Designing a minibinder against heme-degrading monooxygenase HmoA

The target, HmoA from Streptosporangiales: MSVRMMLFSFVDPEREQEFEAAFSKVRERVATMPGHIRDELLRLEGVSGSYVLISEWEKREQFTEWLESPAHDSMTAEMRPYFVRPSEMRFYSLRVPSSRG

The starting binder, 70 residues long: MLSPEEERALERLTEILFRLYKIDTALRKLMEELEGSEDEEVLREVEELDEEVGEMIRAVKRLILAIQFK

A model of the two together, with the target as the first chain:
């Protein structure tokens, strides 16, 4: 069963475009990881600097093994300068899958 | 369900992780500044320090995950 990890993040409001560009580069690297399905970045409507990163994986263990590895730290380094406070990481299980392709 | 103590620990570990990443970023900047230097031993020592910080980062992540998925 696939898992969704949501990372609630707070970014310097003056550097949103730089952050979004950094995310795009990081996403290309992460796409090579076993079990990775997709990453999406959403900004809260009307609130500068408030984002959620949604990362979808085939198995929770594939994500956590990557998260705990040196590869994660090097692959995501470009994004980290933009965070102005600790991010909140939350895991969601897919309980009711979409029937659409 | 997390106890109040576990929730507090998770919050503190999350803050610690954020600070460790700031230290790691600073060390990486220093390594970049030193790459053109003739002092290869200083660069090597900074690289070793960054490795140690990286190990601390990963250890903190393991604790966070252990609390979340106990």
């Amino acid at each position: 069963m696939s898992v969704r990890m949501m990372l609630f993040s707070f970014v310097d409001p003056e550097r949103e475009q730089e952050f979004e560009a950094a995310f795009s580069k990081v996403r290309e690297r992460v796409a090579t990881m076993p079990g990775h399905i997709r990453d999406e970045l959403l900004r809260l409507e009307g609130v500068s600097g408030s984002y959620v990163l949604i990362s979808e994986w085939e198995k929770r263990e594939q994500f956590t093994e990557w998260l705990e590895s040196p590869a994660h730290d090097s692959m995501t380094a470009e994004m980290r300068p933009y965070f102005v406070r600790p991010s909140e990481m939350r895991f969601y299980s897919l309980r009711v899958p979409s029937s659409r392709g | 369900m997390l106890s109040p103590e576990e929730e507090r620990a998770l919050e503190r570990l999350t803050e610690i992780l954020f600070r460790l990443y700031k230290i790691d970023t600073a060390l990486r900047k220093l390594m970049e500044e030193l790459e053109g230097s003739e002092d290869e031993e200083v660069l090597r020592e900074v690289e070793e320090l960054d490795e140690e910080v990286g190990e601390m980062i990963r250890a903190v992540k393991r604790l966070i995950l252990a609390i979340q998925f106990k």

The site on the target includes a helical stretch from R60 to P81, a loop from F83 to S87, and a strand from E88 to F91. The binder meets it with two helices. Helix 1 lays F18 on the loop and Y21 beside target D73 and R80. Helix 2 points R58 and K61 at target D73, and brings L65, Q68 and F69 against target F91.

All structures and binding outcomes here come from computation, and none has been measured. Each mutant is built from the best design so far, the incumbent, and compared with it.

1. The binder takes F18→Q, K61→I and Q68→W, and predicted binding is reduced. Q18 still touches target R85 and P86 but leaves F83 and V84. I61 cannot keep the lysine's salt bridge to target D73 or its hydrogen bonds to H72 and the L67 backbone. W68 trades a hydrogen bond to the target M89 backbone for packing on R90. Any of these could be responsible.

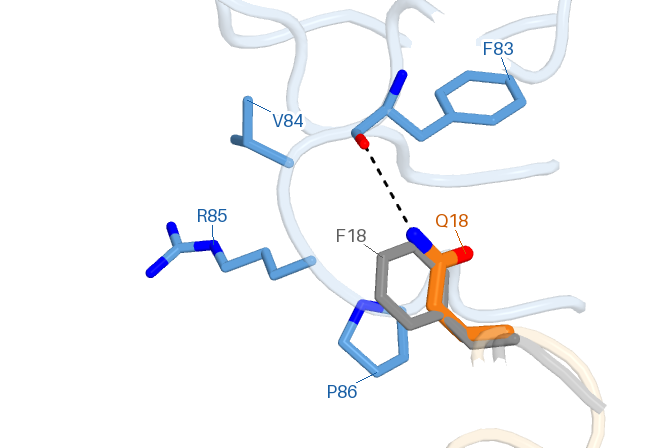
F18→Q beside target F83, V84, R85 and P86, with the old side chain gray, the new one orange and target residues blue. In every panel, a dashed line is a polar contact in that particular model; a bond that most other predictions lack is treated as absent in the text.

2. With Y21→F, R58→L and Q68→V, the mutant is inferior by the score. F21 stays against target D73 and R80, without the hydroxyl that bonded to D73. L58 loses the salt bridge to that same aspartate, and V68 gives up the bond to the target M89 backbone. Removing polar partners from a charged surface may be costly, though the effects cannot be separated.

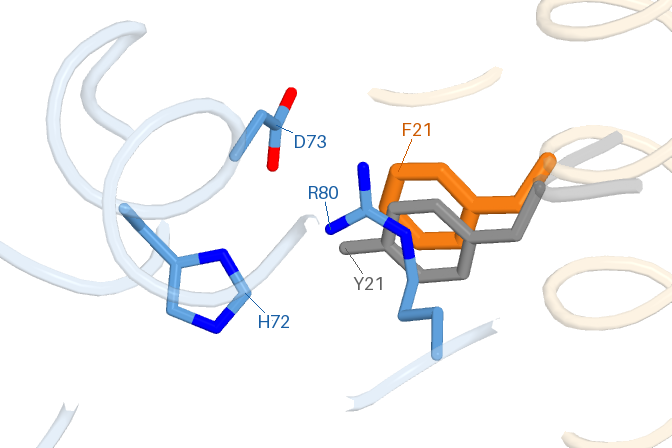
Y21→F near target H72, D73 and R80.

3. Combining I57→T, K61→A and L65→F is predicted to be very harmful. T57, like the isoleucine, only grazes the target. A61 retains contact with target L67 but none of the lysine's polar interactions, while the bulkier F65 reaches target R60 and F63 and leaves E68. Both lost charge pairing and a poorer fit are plausible causes.

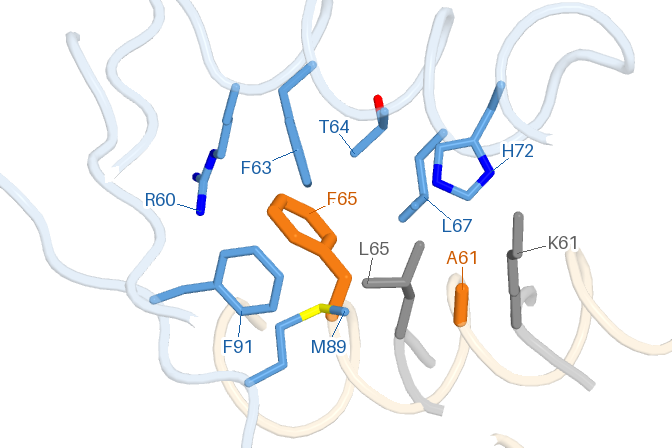
L65→F and K61→A among target R60, F63, T64, L67, H72 and F91.

4. Predicted affinity is lower with E15→V, Y21→N and F69→Y. Binder position 15 skims target P86 either way. The short N21 keeps target R80 but loses D73, and Y69 adds a hydrogen bond to the target F91 backbone. That extra bond is not enough to make the combination favorable.

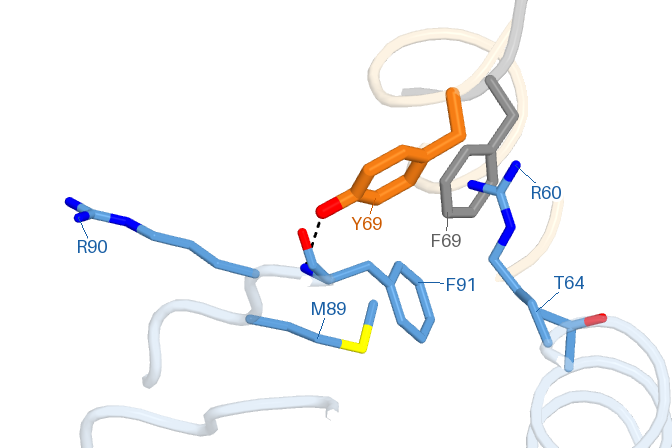
F69→Y beside target R60, T64, R90 and F91.

5. T25→N, a single replacement in helix 1, leaves predicted binding about unchanged. The threonine has no consistent partner, whereas the asparagine hydrogen-bonds to target R80. Meanwhile binder K22 loses its bond to the target F83 backbone, so gain and loss may cancel. The incumbent stays.

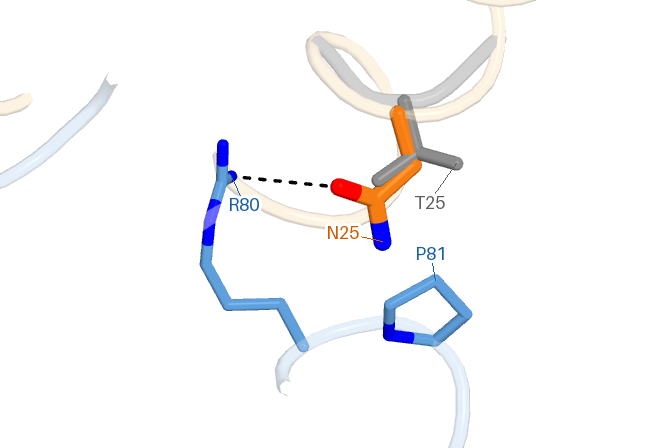
T25→N next to target R80 and P81.

6. Next come R62→Q, Q68→E and F69→W, which together are predicted to be harmful. Q62 still lies against target E68, now without a complementary charge, and W69 touches target R60 and F91 as phenylalanine does. The binder's new E68 loses the bond to the target M89 backbone, since a carboxylate cannot donate a hydrogen bond as an amide can. No single culprit stands out.

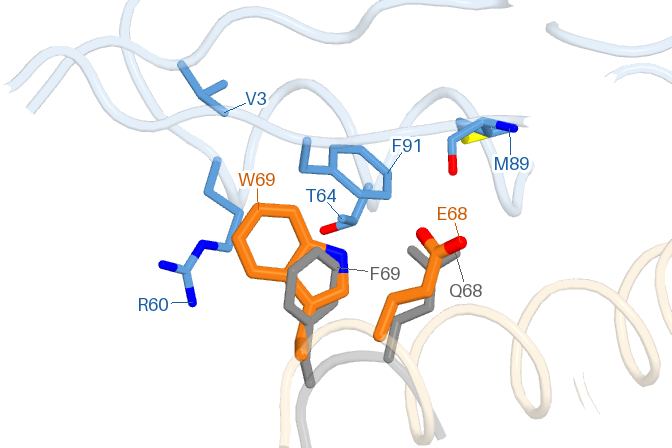
F69→W and Q68→E near target R60, T64, M89 and F91.

7. L65→F on its own is inferior by the score. Leucine nestles among target T64, L67, E68 and F91. The ring keeps T64 and F91 but exchanges the others for R60 and F63, which suggests that this spot suits leucine's shape better. The predicted loss is smaller than in mutant 3, so the other replacements there probably added damage.

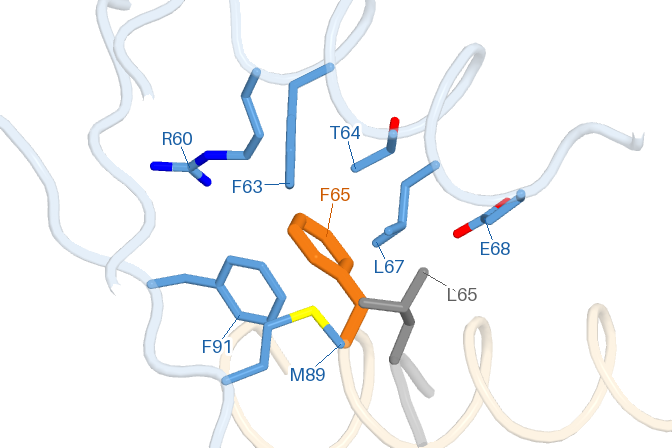
L65→F among target R60, F63, T64, L67, E68 and F91.

8. Predicted binding is sharply reduced by F18→Y, Y21→E and R58→H. Y18 preserves its packing on the target loop and adds hydrogen bonds to the backbone of F83, V84 and R85. However, E21 loses target D73, and H58 gives up both the D73 salt bridge and close packing on target E68, S69 and P70. Those losses may outweigh anything the tyrosine offers.

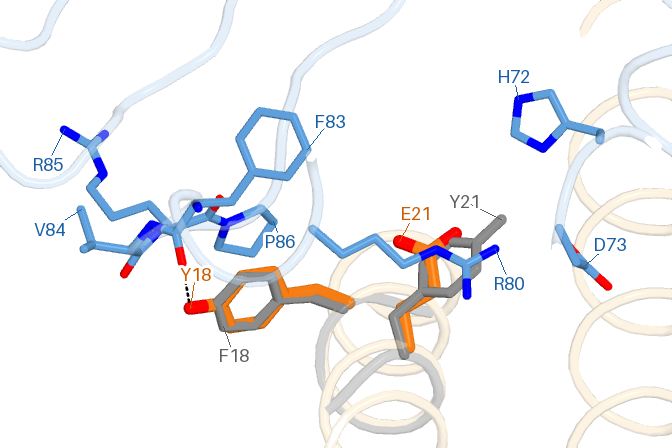
F18→Y and Y21→E with target D73, R80 and the loop from F83 to P86.

9. I57→M, in helix 2, is predicted to be helpful. Isoleucine only brushes target D73, while the longer, unbranched methionine packs against it. Binder R28 also settles on target A77, although binder Y21 loses its packing and hydrogen bond with D73. Methionine's reach probably closes a gap here, and this mutant becomes the incumbent.

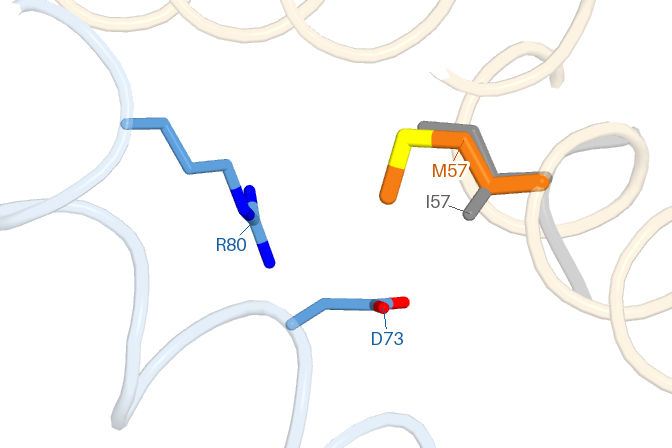
I57→M beside target D73 and R80.

10. Adding K22→Y, R62→K and F69→I makes predicted affinity much lower. Y22 loses the lysine's bond to the target F83 backbone and finds no stable substitute. K62 remains on target E68, and I69 on target R60 and F91. Mutant 5 lost the same bond at no net cost, so the contacts do not readily explain a drop this large.

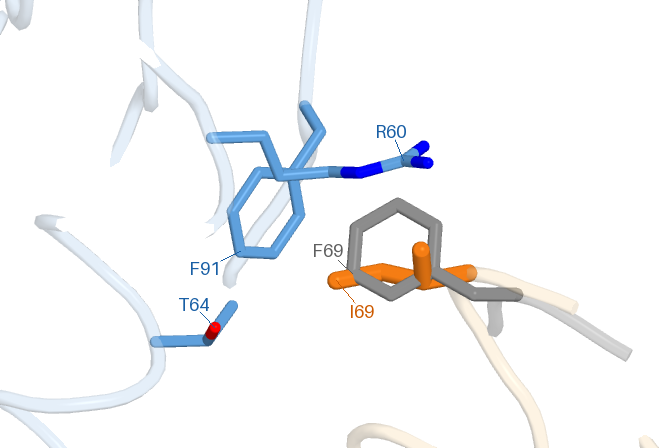
F69→I near target R60, T64 and F91.

11. F69→Y, this time alone, reduces predicted binding. As in mutant 4, the ring packs on target R60 and F91 and the residue gains a hydrogen bond to the F91 backbone. One possible reason is that the bond does not repay the cost of stripping water from the hydroxyl.

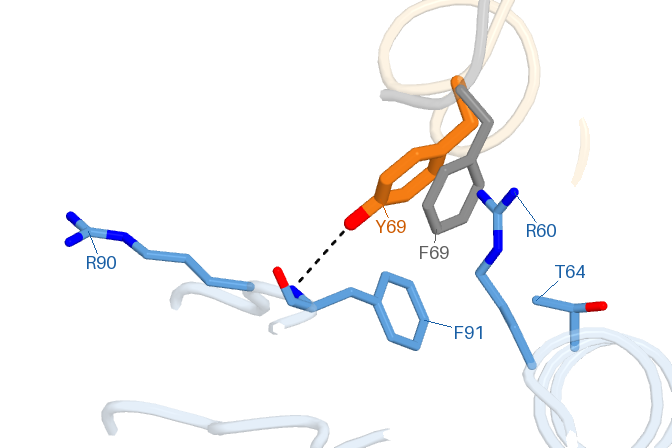
F69→Y with target R60, T64, R90 and F91.

12. The set T25→N, G36→A and Q68→L is predicted to be harmless, with no clear gain. N25 again bonds to target R80 while binder K22 lets go of the F83 backbone, and position 36 stays out of contact. L68 keeps the packing on target F91 without the bond to M89, suggesting that this bond is dispensable. None of these replacements is carried forward.

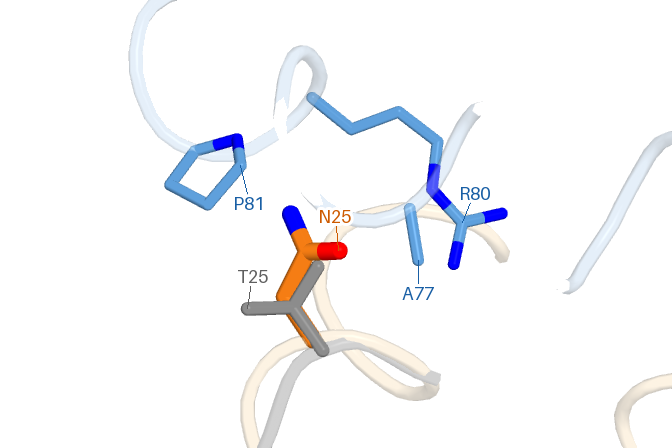
T25→N near target A77, R80 and P81.

13. For I16→A, predicted affinity is essentially the same. Neither side chain makes lasting contact with the target, which probably explains why this part of helix 1 tolerates trimming. The incumbent keeps its isoleucine.

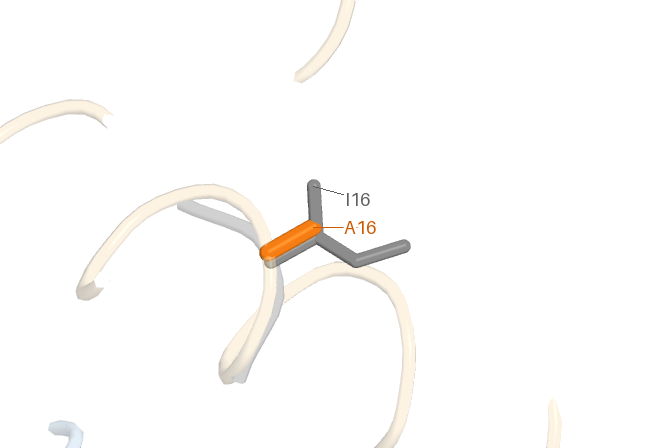
I16→A, with no target residue close enough to draw.

14. The F69→V mutant is inferior by the score. Valine touches target R60 and F91 just as phenylalanine does, so the partners alone do not explain the result. A short side chain that branches near the backbone may cover them less well, and it is also less suited to a helix.

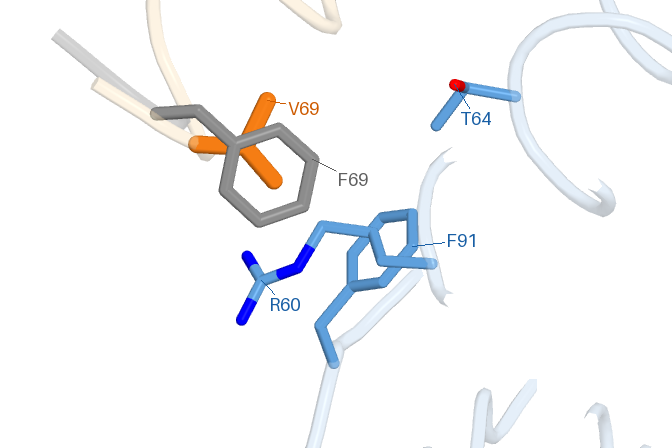
F69→V beside target R60, T64 and F91.

15. E15→D, R28→A and R58→L together bring a large fall in predicted affinity. D15 stays on target P86. A28 removes a positive charge near target R80, which could ease repulsion, but also loses the packing on A77. L58 gives up target S69, P70 and the D73 salt bridge, and binder M57 slips off D73 too. R58 is a likely contributor, as in mutants 2 and 8, though it is never replaced alone.

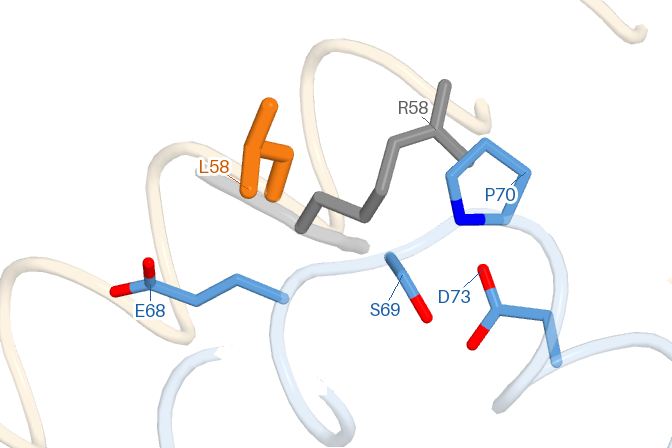
R58→L near target E68, S69, P70 and D73.

16. With F69→L, predicted binding is roughly unchanged. Leucine keeps the packing on target R60 and F91, so an aromatic ring appears unnecessary. Set beside valine and tyrosine, this suggests a preference for a fairly large, wholly nonpolar side chain that branches away from the backbone. F69 remains in the incumbent.

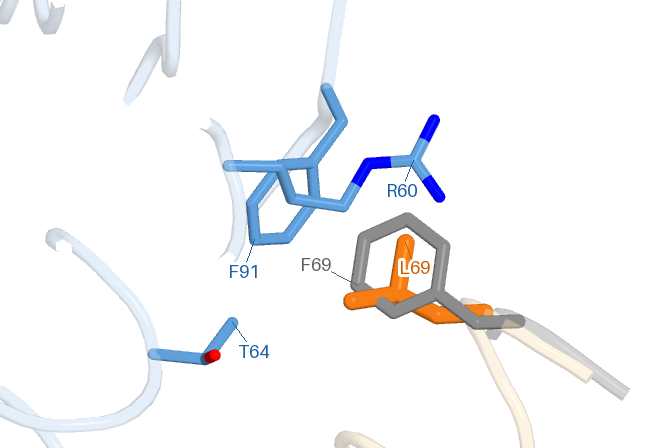
F69→L beside target R60, T64 and F91.

17. A mutant carrying E6→D, T14→E and Q68→L is superior by the score. Position 6 has no regular target contact. T14 only skims target P86 and S87, whereas E14 packs on E88 and forms a salt bridge with R90. L68 trades the target M89 bond for packing on R90, while still touching F91. Since Q68→L was part of a neutral mutant earlier, the salt bridge is the likelier source of the gain, though it is not isolated. All three replacements enter the incumbent.

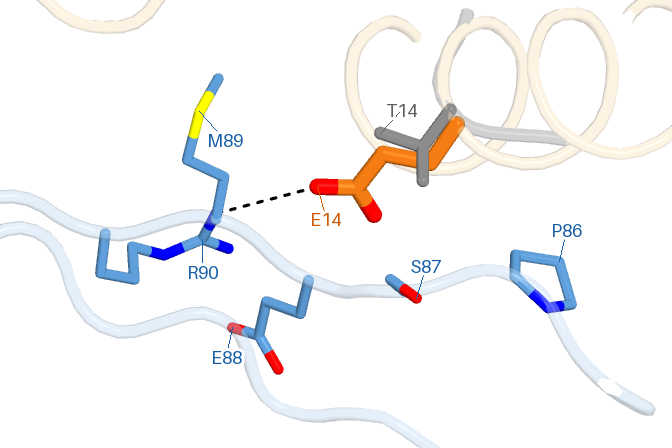
T14→E beside the target stretch from P86 to R90.

18. I64→Q is predicted to be harmful. Either side chain makes only glancing contact with target M89, but binder E14 now packs on target S87 and loses its salt bridge to R90. The effect may be indirect, with the polar glutamine altering how the binder's helices sit. The incumbent keeps I64.

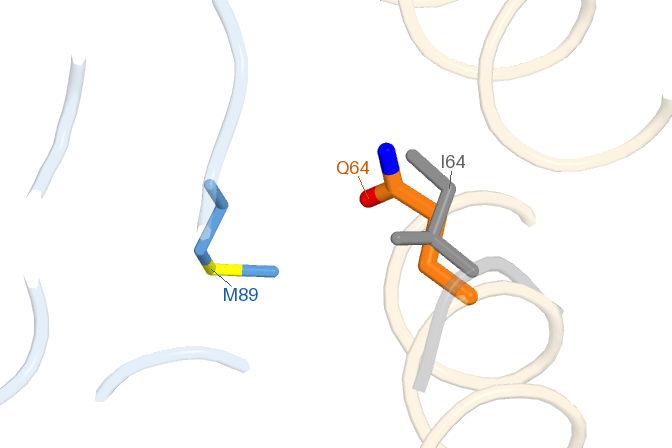
I64→Q next to target M89.

The best design overall is mutant 17, which carries E6→D, T14→E, I57→M and Q68→L. It is superior to the start by the score, and its interface is modelled with confidence.

Its sequence: MLSPEDERALERLEEILFRLYKIDTALRKLMEELEGSEDEEVLREVEELDEEVGEMMRAVKRLILAILFK

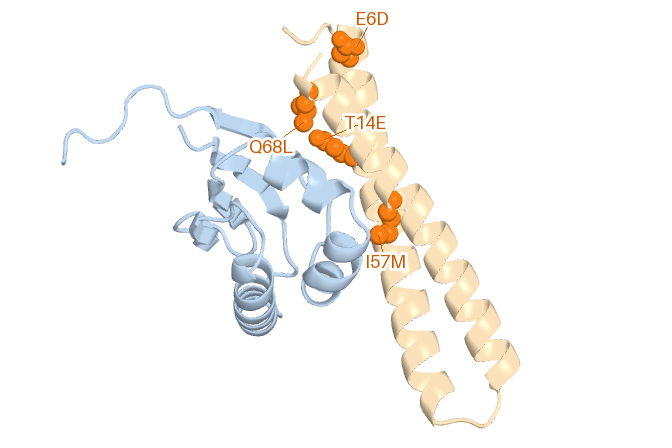
The final complex, with the target pale blue, the binder pale orange and side chains that differ from the start shown as orange spheres.

Around target D73, the predictions favor methionine at binder position 57, together with the long, positively charged R58 and K61. Every mutant that replaces either basic residue has lower predicted affinity, although each includes other changes. On helix 1, the best design keeps the aromatic F18 on the target loop and Y21 against target R80, which also pairs with binder D24. An acidic residue at binder position 14 appears useful for reaching target R90.

Around target F91, the predictions favor nonpolar side chains of the proper shape: leucine at binder position 65 and phenylalanine or leucine at 69, with leucine accepted at 68. They argue against phenylalanine at 65, valine or tyrosine at 69, and glutamine in place of I64. An added hydrogen bond is no assurance of better predicted binding here, and seems less worth pursuing than close packing and matched charges.